# Engineering a nanobody against MEMO1 family protein tag-253

The target is MEMO1 family protein tag-253 from Rhabditida.

Target sequence: SSSRQTNYGKIFAKYVADPRNLFVISSDFCHWGKRFHFTPYEHNTGIPIHEQIAALDKQGMEAISCLEPGAFNEYLKKTQNTICGRNPISVMLQAAEHFRQMNNHSAELRFLRYSQSNQCRSLSDSSVSYAAGALFINPRH

Starting nanobody: QVQLVESGGGLVQAEGSLRLSCLVSGDISRIDSMGWYRQAPGKQREFVARISALGYIYYADSVRGRFTISKDNSKKTLYLQMGSLQPEDTAVYYCRLSTPWLYWGQGTQVTVSS

Predicted starting complex, target first:
């Protein structure tokens, strides 16, 4: 935990020192389990539940990284993923869209870290996923 | 200089089909997504369909099952196959290319008569 906090601090400081505009995002992703009323799982594939959760979240991170507010909304509608930070993420995507629409800034988003509170292996397990990323907004000049 | 040129719009009867094309030209080092939006008179531009860089495909609920988005990388062309068209699909359709920069085409008119 302390090691992870220090690692996040080092990553954060690197981006803050960059002369480009930088926005850090951190959000819970999938809340999986019966207690969350969300247990999507493909049976008989040989793929452990926690790996299926990771695949679901990776699709979400990709939808966010494409920087189109509609892409994330459609991902949420299609998957019903239980992403806690969906509203702040959507606001950030709208801001990035606005700056690019003005054609005087570029934008790039990269997720830097993903983890799960534990590895779900049965329908009696539950977990919460976490992800952190950075959005770089750079002026044309 | 990046340019997007849409084609394939026109007038079609309800239940008909159209195929829209968007030719992408210019130097592009990275594509994050490609897609289609539309704008009907007096309404805001709305999302229609998207292909992400990793190949994930998304559709607006109003077109799911009727429209198919695809691309041909060798021709640098994005397509929208529109089937079972209804008058409410009448709009100007815009091709959108998302890189670190955002590009829009000029749009192509689709008119569906009853």
């Amino acid at each position: 935990s302390s090691s992870r906090q220090t690692n996040y601090g080092k990553i954060f400081a690197k981006y803050v020192a960059d002369p480009r505009n930088l926005f850090v995002i951190s959000s819970d992703f999938c809340h999986w389990g019966k207690r969350f009323h969300f247990t999507p799982y493909e049976h008989n594939t040989g793929i452990p539940i926690h790996e299926q959760i990771a695949a679901l979240d990776k699709q979400g991170m990709e939808a966010i990284s494409c920087l189109e507010p509609g892409a994330f909304n459609e991902y949420l509608k299609k998957t019903q993923n239980t992403i806690c930070g969906r509203n702040p993420i959507s606001v950030m995507l709208q801001a990035a869209e606005h700056f690019r629409q003005m054609n005087n800034h570029s934008a790039e988003l990269r997720f830097l870290r993903y983890s799960q509170s534990n590895q779900c292996r049965s329908l009696s397990d539950s977990s919460v996923s976490y992800a952190a990323g950075a959005l770089f907004i750079n002026p044309r000049h | 200089q990046v340019q997007l040129v849409e084609s394939g719009g026109g007038l079609v009867q309800a239940e008909g089909s159209l195929r829209l094309s968007c030719l992408v030209s210019g130097d592009i080092s990275r594509i994050d997504s490609m897609g289609w939006y539309r704008q009907a008179p007096g309404k805001q531009r709305e999302f229609v369909a998207r292909i992400s860089a990793l190949g994930y495909i998304y559709y607006a609920d109003s077109v799911r099952g009727r429209f198919t988005i695809s691309k041909d990388n060798s021709k640098k062309t994005l397509y929208l196959q529109m089937g079972s068209l209804q008058p409410e699909d009448t709009a100007v359709y815009y091709c959108r290319l998302s890189t670190p920069w955002l590009y829009w085409g000029q749009g192509t008119q689709v008119t569906v008569s009853s």

All structures and binding changes described here are computed predictions, not laboratory measurements.

## Mutant 1

According to the model, mutating binder tryptophan 101 to arginine likely diminishes binding relative to the starting design, our first reference. In the CDR3 loop, Trp101 lies against target Asn104, His105, Ser106 and Arg140. Arginine keeps the Ser106 contact and hydrogen-bonds to the Asn104 backbone, which apparently does not make up for the broad ring.

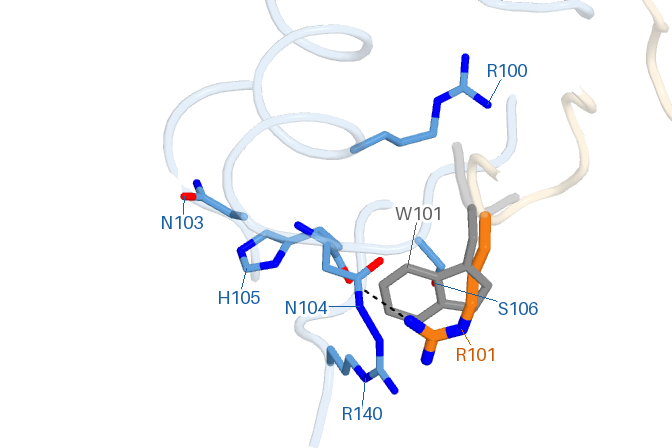
Tryptophan 101 (gray, old) to arginine (orange, new), with target Asn104, His105, Ser106 and Arg140 (blue). Only one of the repeated predictions is pictured each time, with dashes for its possible hydrogen bonds; the text counts only contacts that most of the models share.

## Mutant 2

The tyrosine 56 to phenylalanine mutant is predicted to bind less tightly than the reference. Tyr56, in CDR2, rests on target Gln59 and Glu62. Without the hydroxyl, the ring only grazes Glu62.

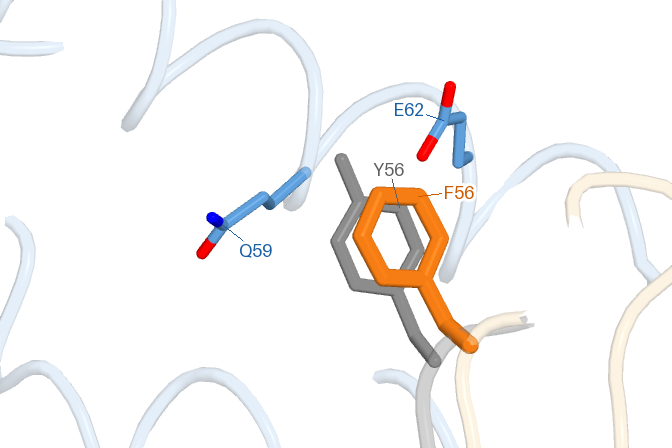
Tyrosine 56 to phenylalanine, with target Gln59 and Glu62.

## Mutant 3

With serine 33 to valine, tyrosine 56 to valine, arginine 96 to tyrosine and leucine 102 to glutamate, the modelled binder falls far short of the reference. No reliable complex emerges. CDR3 gives up Arg96's salt bridges to target Glu68 and Glu97, and Leu102's packing against target Arg100 and Gln101, but no mutation can be blamed individually.

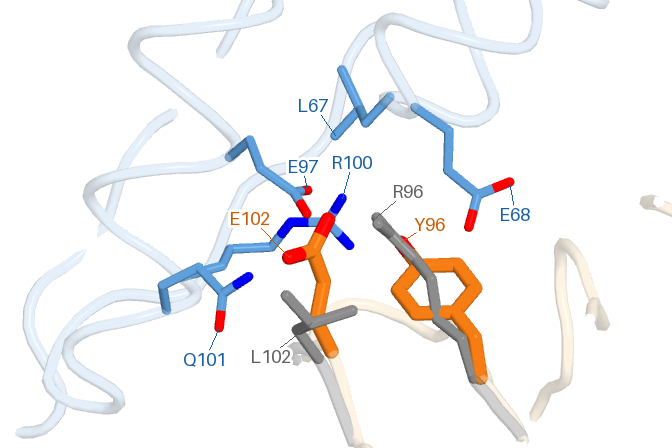
Arginine 96 to tyrosine and leucine 102 to glutamate, overlaid on the reference pose, with target Glu68, Glu97 and Arg100.

## Mutant 4

With serine 98 to proline, the binder's predicted hold loosens greatly, and its placement becomes uncertain. Ser98 in CDR3 hydrogen-bonds to target Arg100 and the backbone of target Cys66. Proline removes the hydroxyl and restricts the loop, which this version of the binder may not accommodate.

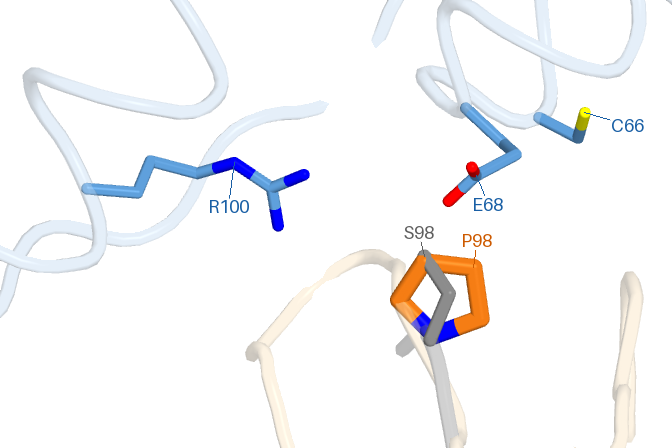
Serine 98 to proline, with target Cys66, Glu68 and Arg100.

## Mutant 5

The model suggests that threonine 99 to glycine has little effect on binding, so the reference stays. This CDR3 residue hydrogen-bonds to target Arg100 through its backbone, which glycine does too. Neighboring Ser98 trades its bond to target Cys66 for one to Glu68.

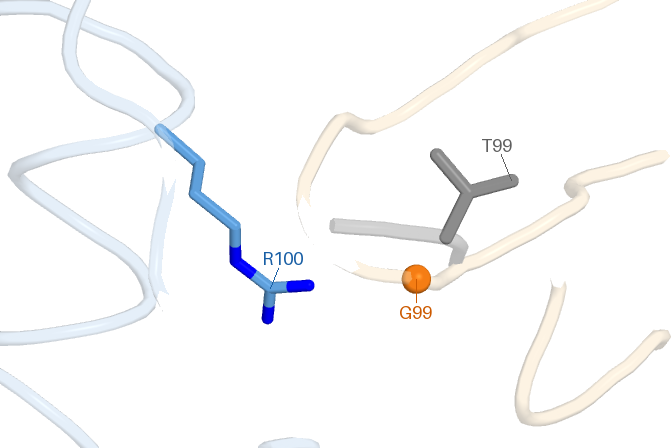
Threonine 99 to glycine, with target Arg100.

## Mutant 6

The tyrosine 58 to leucine mutant is expected to form a weaker complex than the reference. Tyr58 in CDR2 brushes target Gln59, Glu62, Ala63 and Glu74, while leucine reaches only Glu74. Even light contacts may add up.

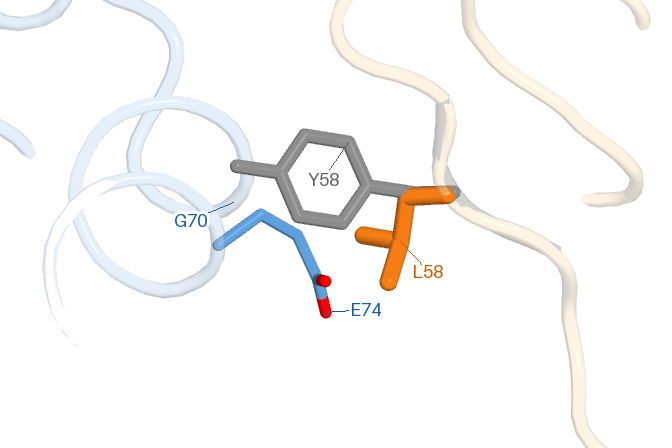
Tyrosine 58 to leucine, the old binder overlaid on the new pose, with target Gly70 and Glu74.

## Mutant 7

With leucine 54 to phenylalanine and tyrosine 58 to phenylalanine in CDR2, the binder is predicted to underperform the reference. Phe54 still meets target Glu62, and Phe58 settles against target Glu74. However, binder Ser52 and Ser98 lose their hydrogen bonds to target Glu62 and Cys66, respectively, which may outweigh the packing.

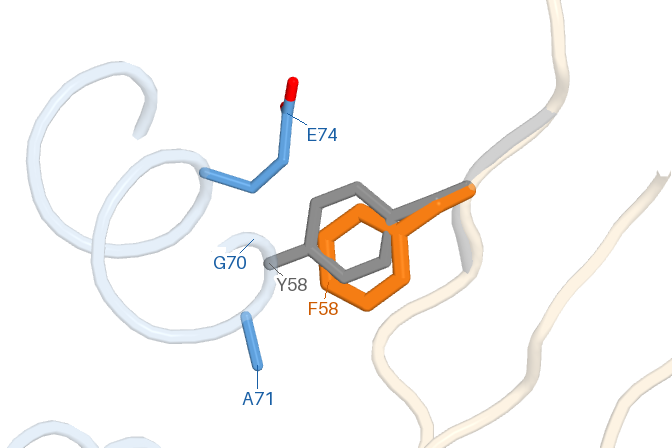
Tyrosine 58 to phenylalanine, the old binder overlaid on the new pose, with target Ala71 and Glu74.

## Mutant 8

With aspartate 32 to tyrosine, alanine 53 to serine, tyrosine 58 to leucine and serine 98 to leucine, the computed hold loosens sharply. The first three positions touch the target only lightly in the reference, whereas Ser98 supplies two hydrogen bonds. Without a trustworthy new pose, the cause remains open.

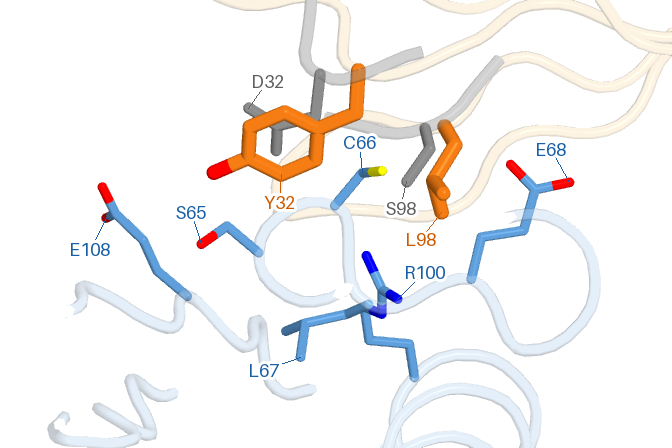
Serine 98 to leucine and aspartate 32 to tyrosine, with target Cys66, Glu68 and Arg100.

## Mutant 9

By the model's account, combining isoleucine 57 to tyrosine, tyrosine 58 to threonine, serine 98 to arginine and leucine 102 to tyrosine likely diminishes binding greatly. The binder cannot be placed reliably. One possible cause is that Arg98 brings bulk and positive charge toward target Arg100, the serine's former partner.

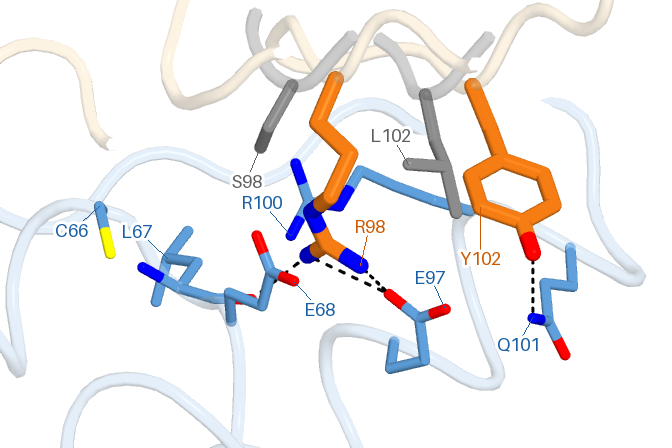
Serine 98 to arginine and leucine 102 to tyrosine, with target Cys66, Arg100 and Gln101.

## Mutant 10

The mutant combining arginine 50 to histidine, tyrosine 56 to phenylalanine, serine 98 to proline and tryptophan 101 to arginine is predicted to bind far more tightly. It becomes the reference.

In CDR2, Arg50's salt bridge to target Glu68 gives way to histidine packing against Cys66 and Glu68. Phe56 retains contact with target Gln59 and Glu62, and the Pro98 backbone hydrogen-bonds to target Arg100. Arg101 bonds to the backbone of target Asn104 and lies along Ser106 and Arg140. Elsewhere, binder Phe47 and Tyr58 gain packing, while binder Arg30 loses its salt bridge to target Glu108.

Three of these mutations are unfavorable alone, so their effects depend on context. The smaller His50 may let the binder seat differently, but it is not tested by itself.

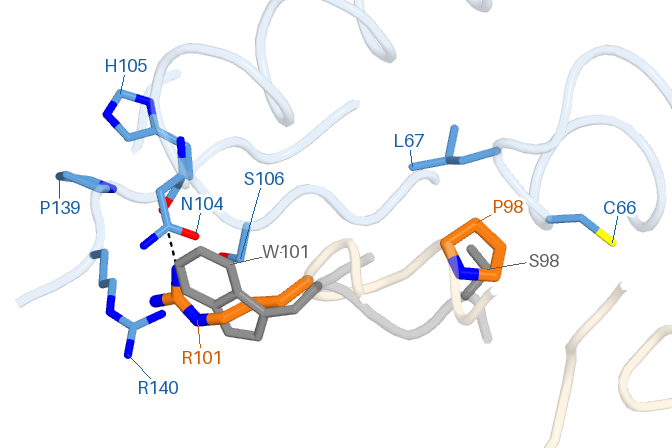
Tryptophan 101 to arginine and serine 98 to proline, with target Cys66, Asn104, Ser106 and Arg140.

## Mutant 11

With histidine 50 to arginine, alanine 53 to phenylalanine, proline 98 to threonine and arginine 101 to tyrosine, the modelled binder trails the reference by a wide margin. Three newly adopted residues, which contact target Glu68, Arg100 and Ser106, are replaced together. No dependable pose remains to separate their effects.

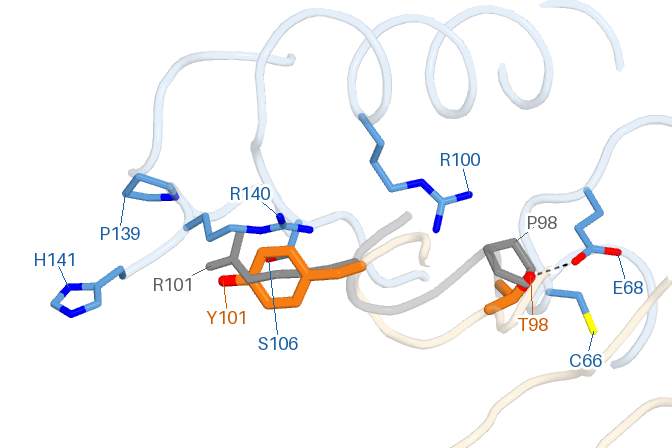
Arginine 101 to tyrosine and proline 98 to threonine, with target Arg100, Ser106 and Arg140.

## Mutant 12

With serine 52 to tryptophan, the predicted grip loosens greatly, leaving no credible complex. Ser52 in CDR2 sits against target Glu62 and hydrogen-bonds to it. A bulky indole probably cannot fit there.

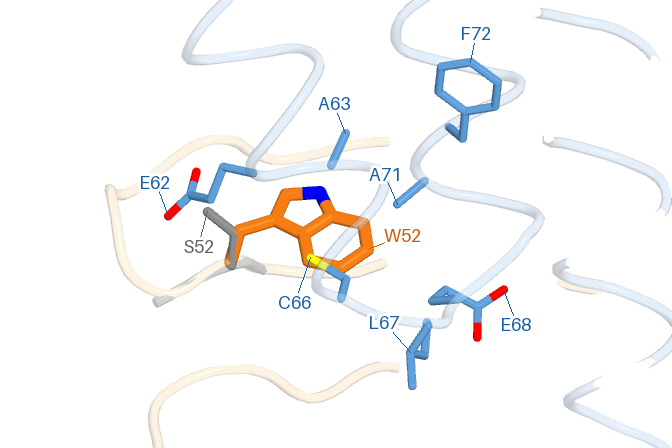
Serine 52 to tryptophan, overlaid on the reference pose, with target Glu62, Ala63 and Cys66.

## Mutant 13

The model indicates that leucine 54 to glutamate with threonine 99 to glycine likely enhances binding, and both enter the reference. Glu54 packs against target Glu62 as leucine does, despite their like charges. Gly99 gives up threonine's contact with target Leu67 and its bond to the Ala107 backbone, while binder Pro98 gains packing against target Glu68. Glycine's flexibility may help the proline settle, but the contacts do not clearly explain the gain.

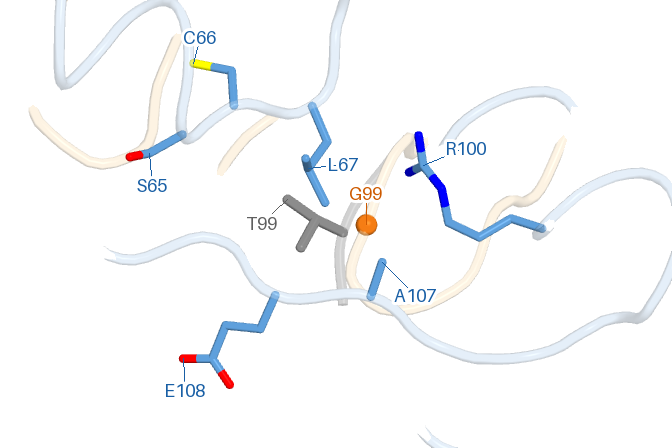
Threonine 99 to glycine, with target Leu67, Arg100 and Ala107.

## Mutant 14

The mutant carrying arginine 101 to lysine and leucine 102 to glutamine is expected to bind far less tightly than the reference, and its pose is uncertain. Charge is conserved, so the loss may reflect arginine's fit against target Ser106 and Arg140, leucine's nonpolar packing against target Arg100 and Gln101, or both.

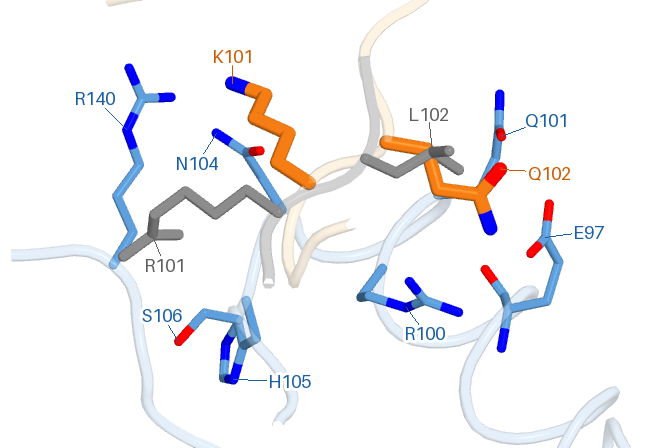
Arginine 101 to lysine and leucine 102 to glutamine, overlaid on the reference pose, with target Arg100, Gln101 and Ser106.

## Mutant 15

With phenylalanine 56 to tyrosine, the binder is predicted to outbind the reference and replaces it. Both rings rest on target Gln59, so the direct contacts leave the gain unexplained. The preference for tyrosine agrees with mutant 2 and shows that a successful combination can carry a mutation worth reversing.

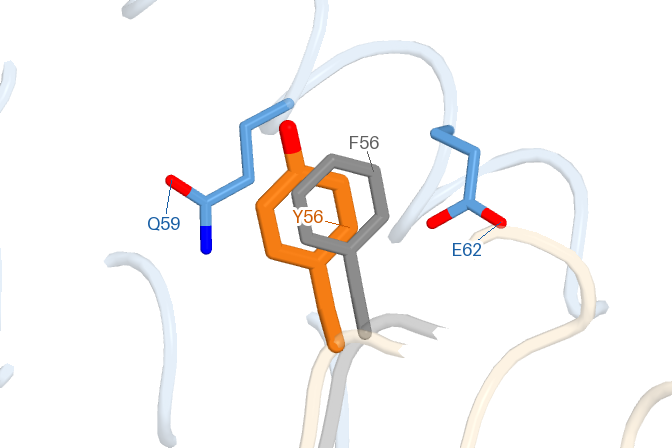
Phenylalanine 56 to tyrosine, with target Gln59 and Glu62.

## Mutant 16

With serine 52 to lysine and alanine 53 to valine, the computed hold weakens drastically, and no reliable pose is found. Ser52 and the Ala53 backbone both hydrogen-bond to target Glu62 in the reference. Lysine offers a complementary charge, but the larger side chains probably crowd this close approach.

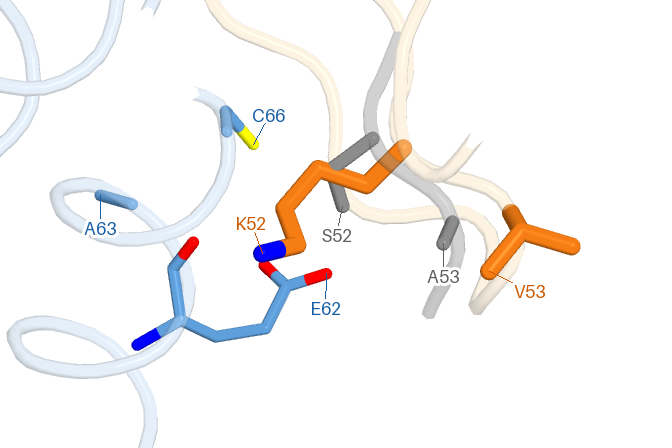
Serine 52 to lysine and alanine 53 to valine, overlaid on the reference pose, with target Glu62, Ala63 and Cys66.

## Mutant 17

In the model, serine 52 to asparagine with arginine 96 to lysine likely diminishes binding. Lys96 preserves the salt bridges to target Glu68 and Glu97. Asn52, however, only skims target Glu62, and binder positions 52 to 54 all lose their hydrogen bonds to it. This makes Asn52 the likelier cause.

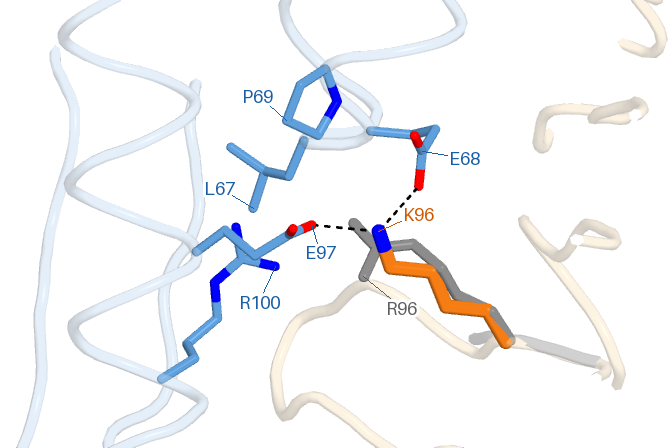
Arginine 96 to lysine, with target Glu68, Glu97 and Arg100.

## Mutant 18

The tyrosine 58 to valine mutant is predicted to bind far less tightly than the reference. Tyr58 now hydrogen-bonds to target Gln59 and lies against Ala71, Glu74 and Tyr75. Valine keeps only Ala71 and Glu74, and binder positions 52 to 54 again lose their bonds to target Glu62. The tyrosine may therefore help position all of CDR2.

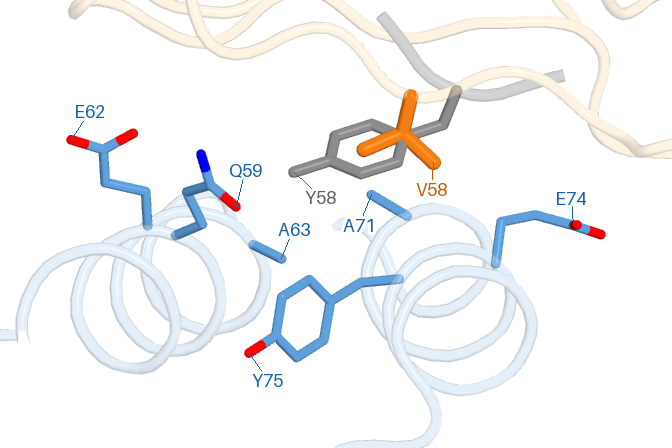
Tyrosine 58 to valine, with target Gln59, Ala71, Glu74 and Tyr75.

## The final design

Mutant 15 is the best design, with a confidently modelled interface and far better predicted binding than the start. It carries arginine 50 to histidine, leucine 54 to glutamate, serine 98 to proline, threonine 99 to glycine and tryptophan 101 to arginine.

Final sequence: QVQLVESGGGLVQAEGSLRLSCLVSGDISRIDSMGWYRQAPGKQREFVAHISAEGYIYYADSVRGRFTISKDNSKKTLYLQMGSLQPEDTAVYYCRLPGPRLYWGQGTQVTVSS

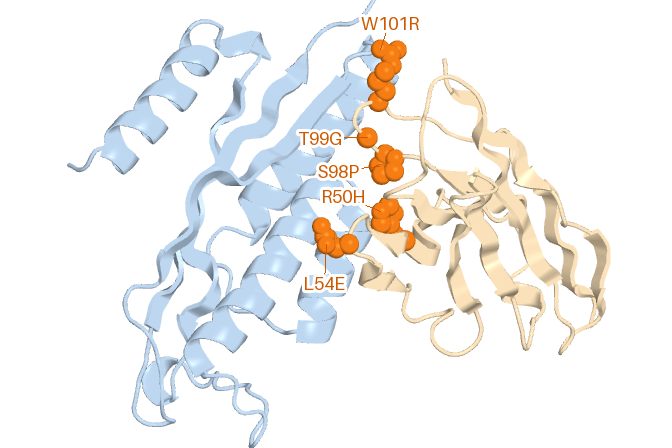
The final complex, with the target pale blue, the binder pale orange and the mutated side chains as orange spheres.

## What this target wants from a binder

In CDR2, the predictions favor a small hydrogen-bonding serine at 52, which joins the backbone of residues 53 and 54 in holding target Glu62. They also favor tyrosines at 56 and 58 against the target's helices.

In CDR3, the favored design has a positive charge at 96 for target Glu68 and Glu97, and a nonpolar leucine at 102 against target Arg100 and Gln101. Binder His50, Pro98 and Arg101 are supported as a group, and Glu54 and Gly99 as a pair.

The predictions argue against enlarging binder position 52, replacing either tyrosine, or introducing Pro98 or Arg101 singly into the starting design.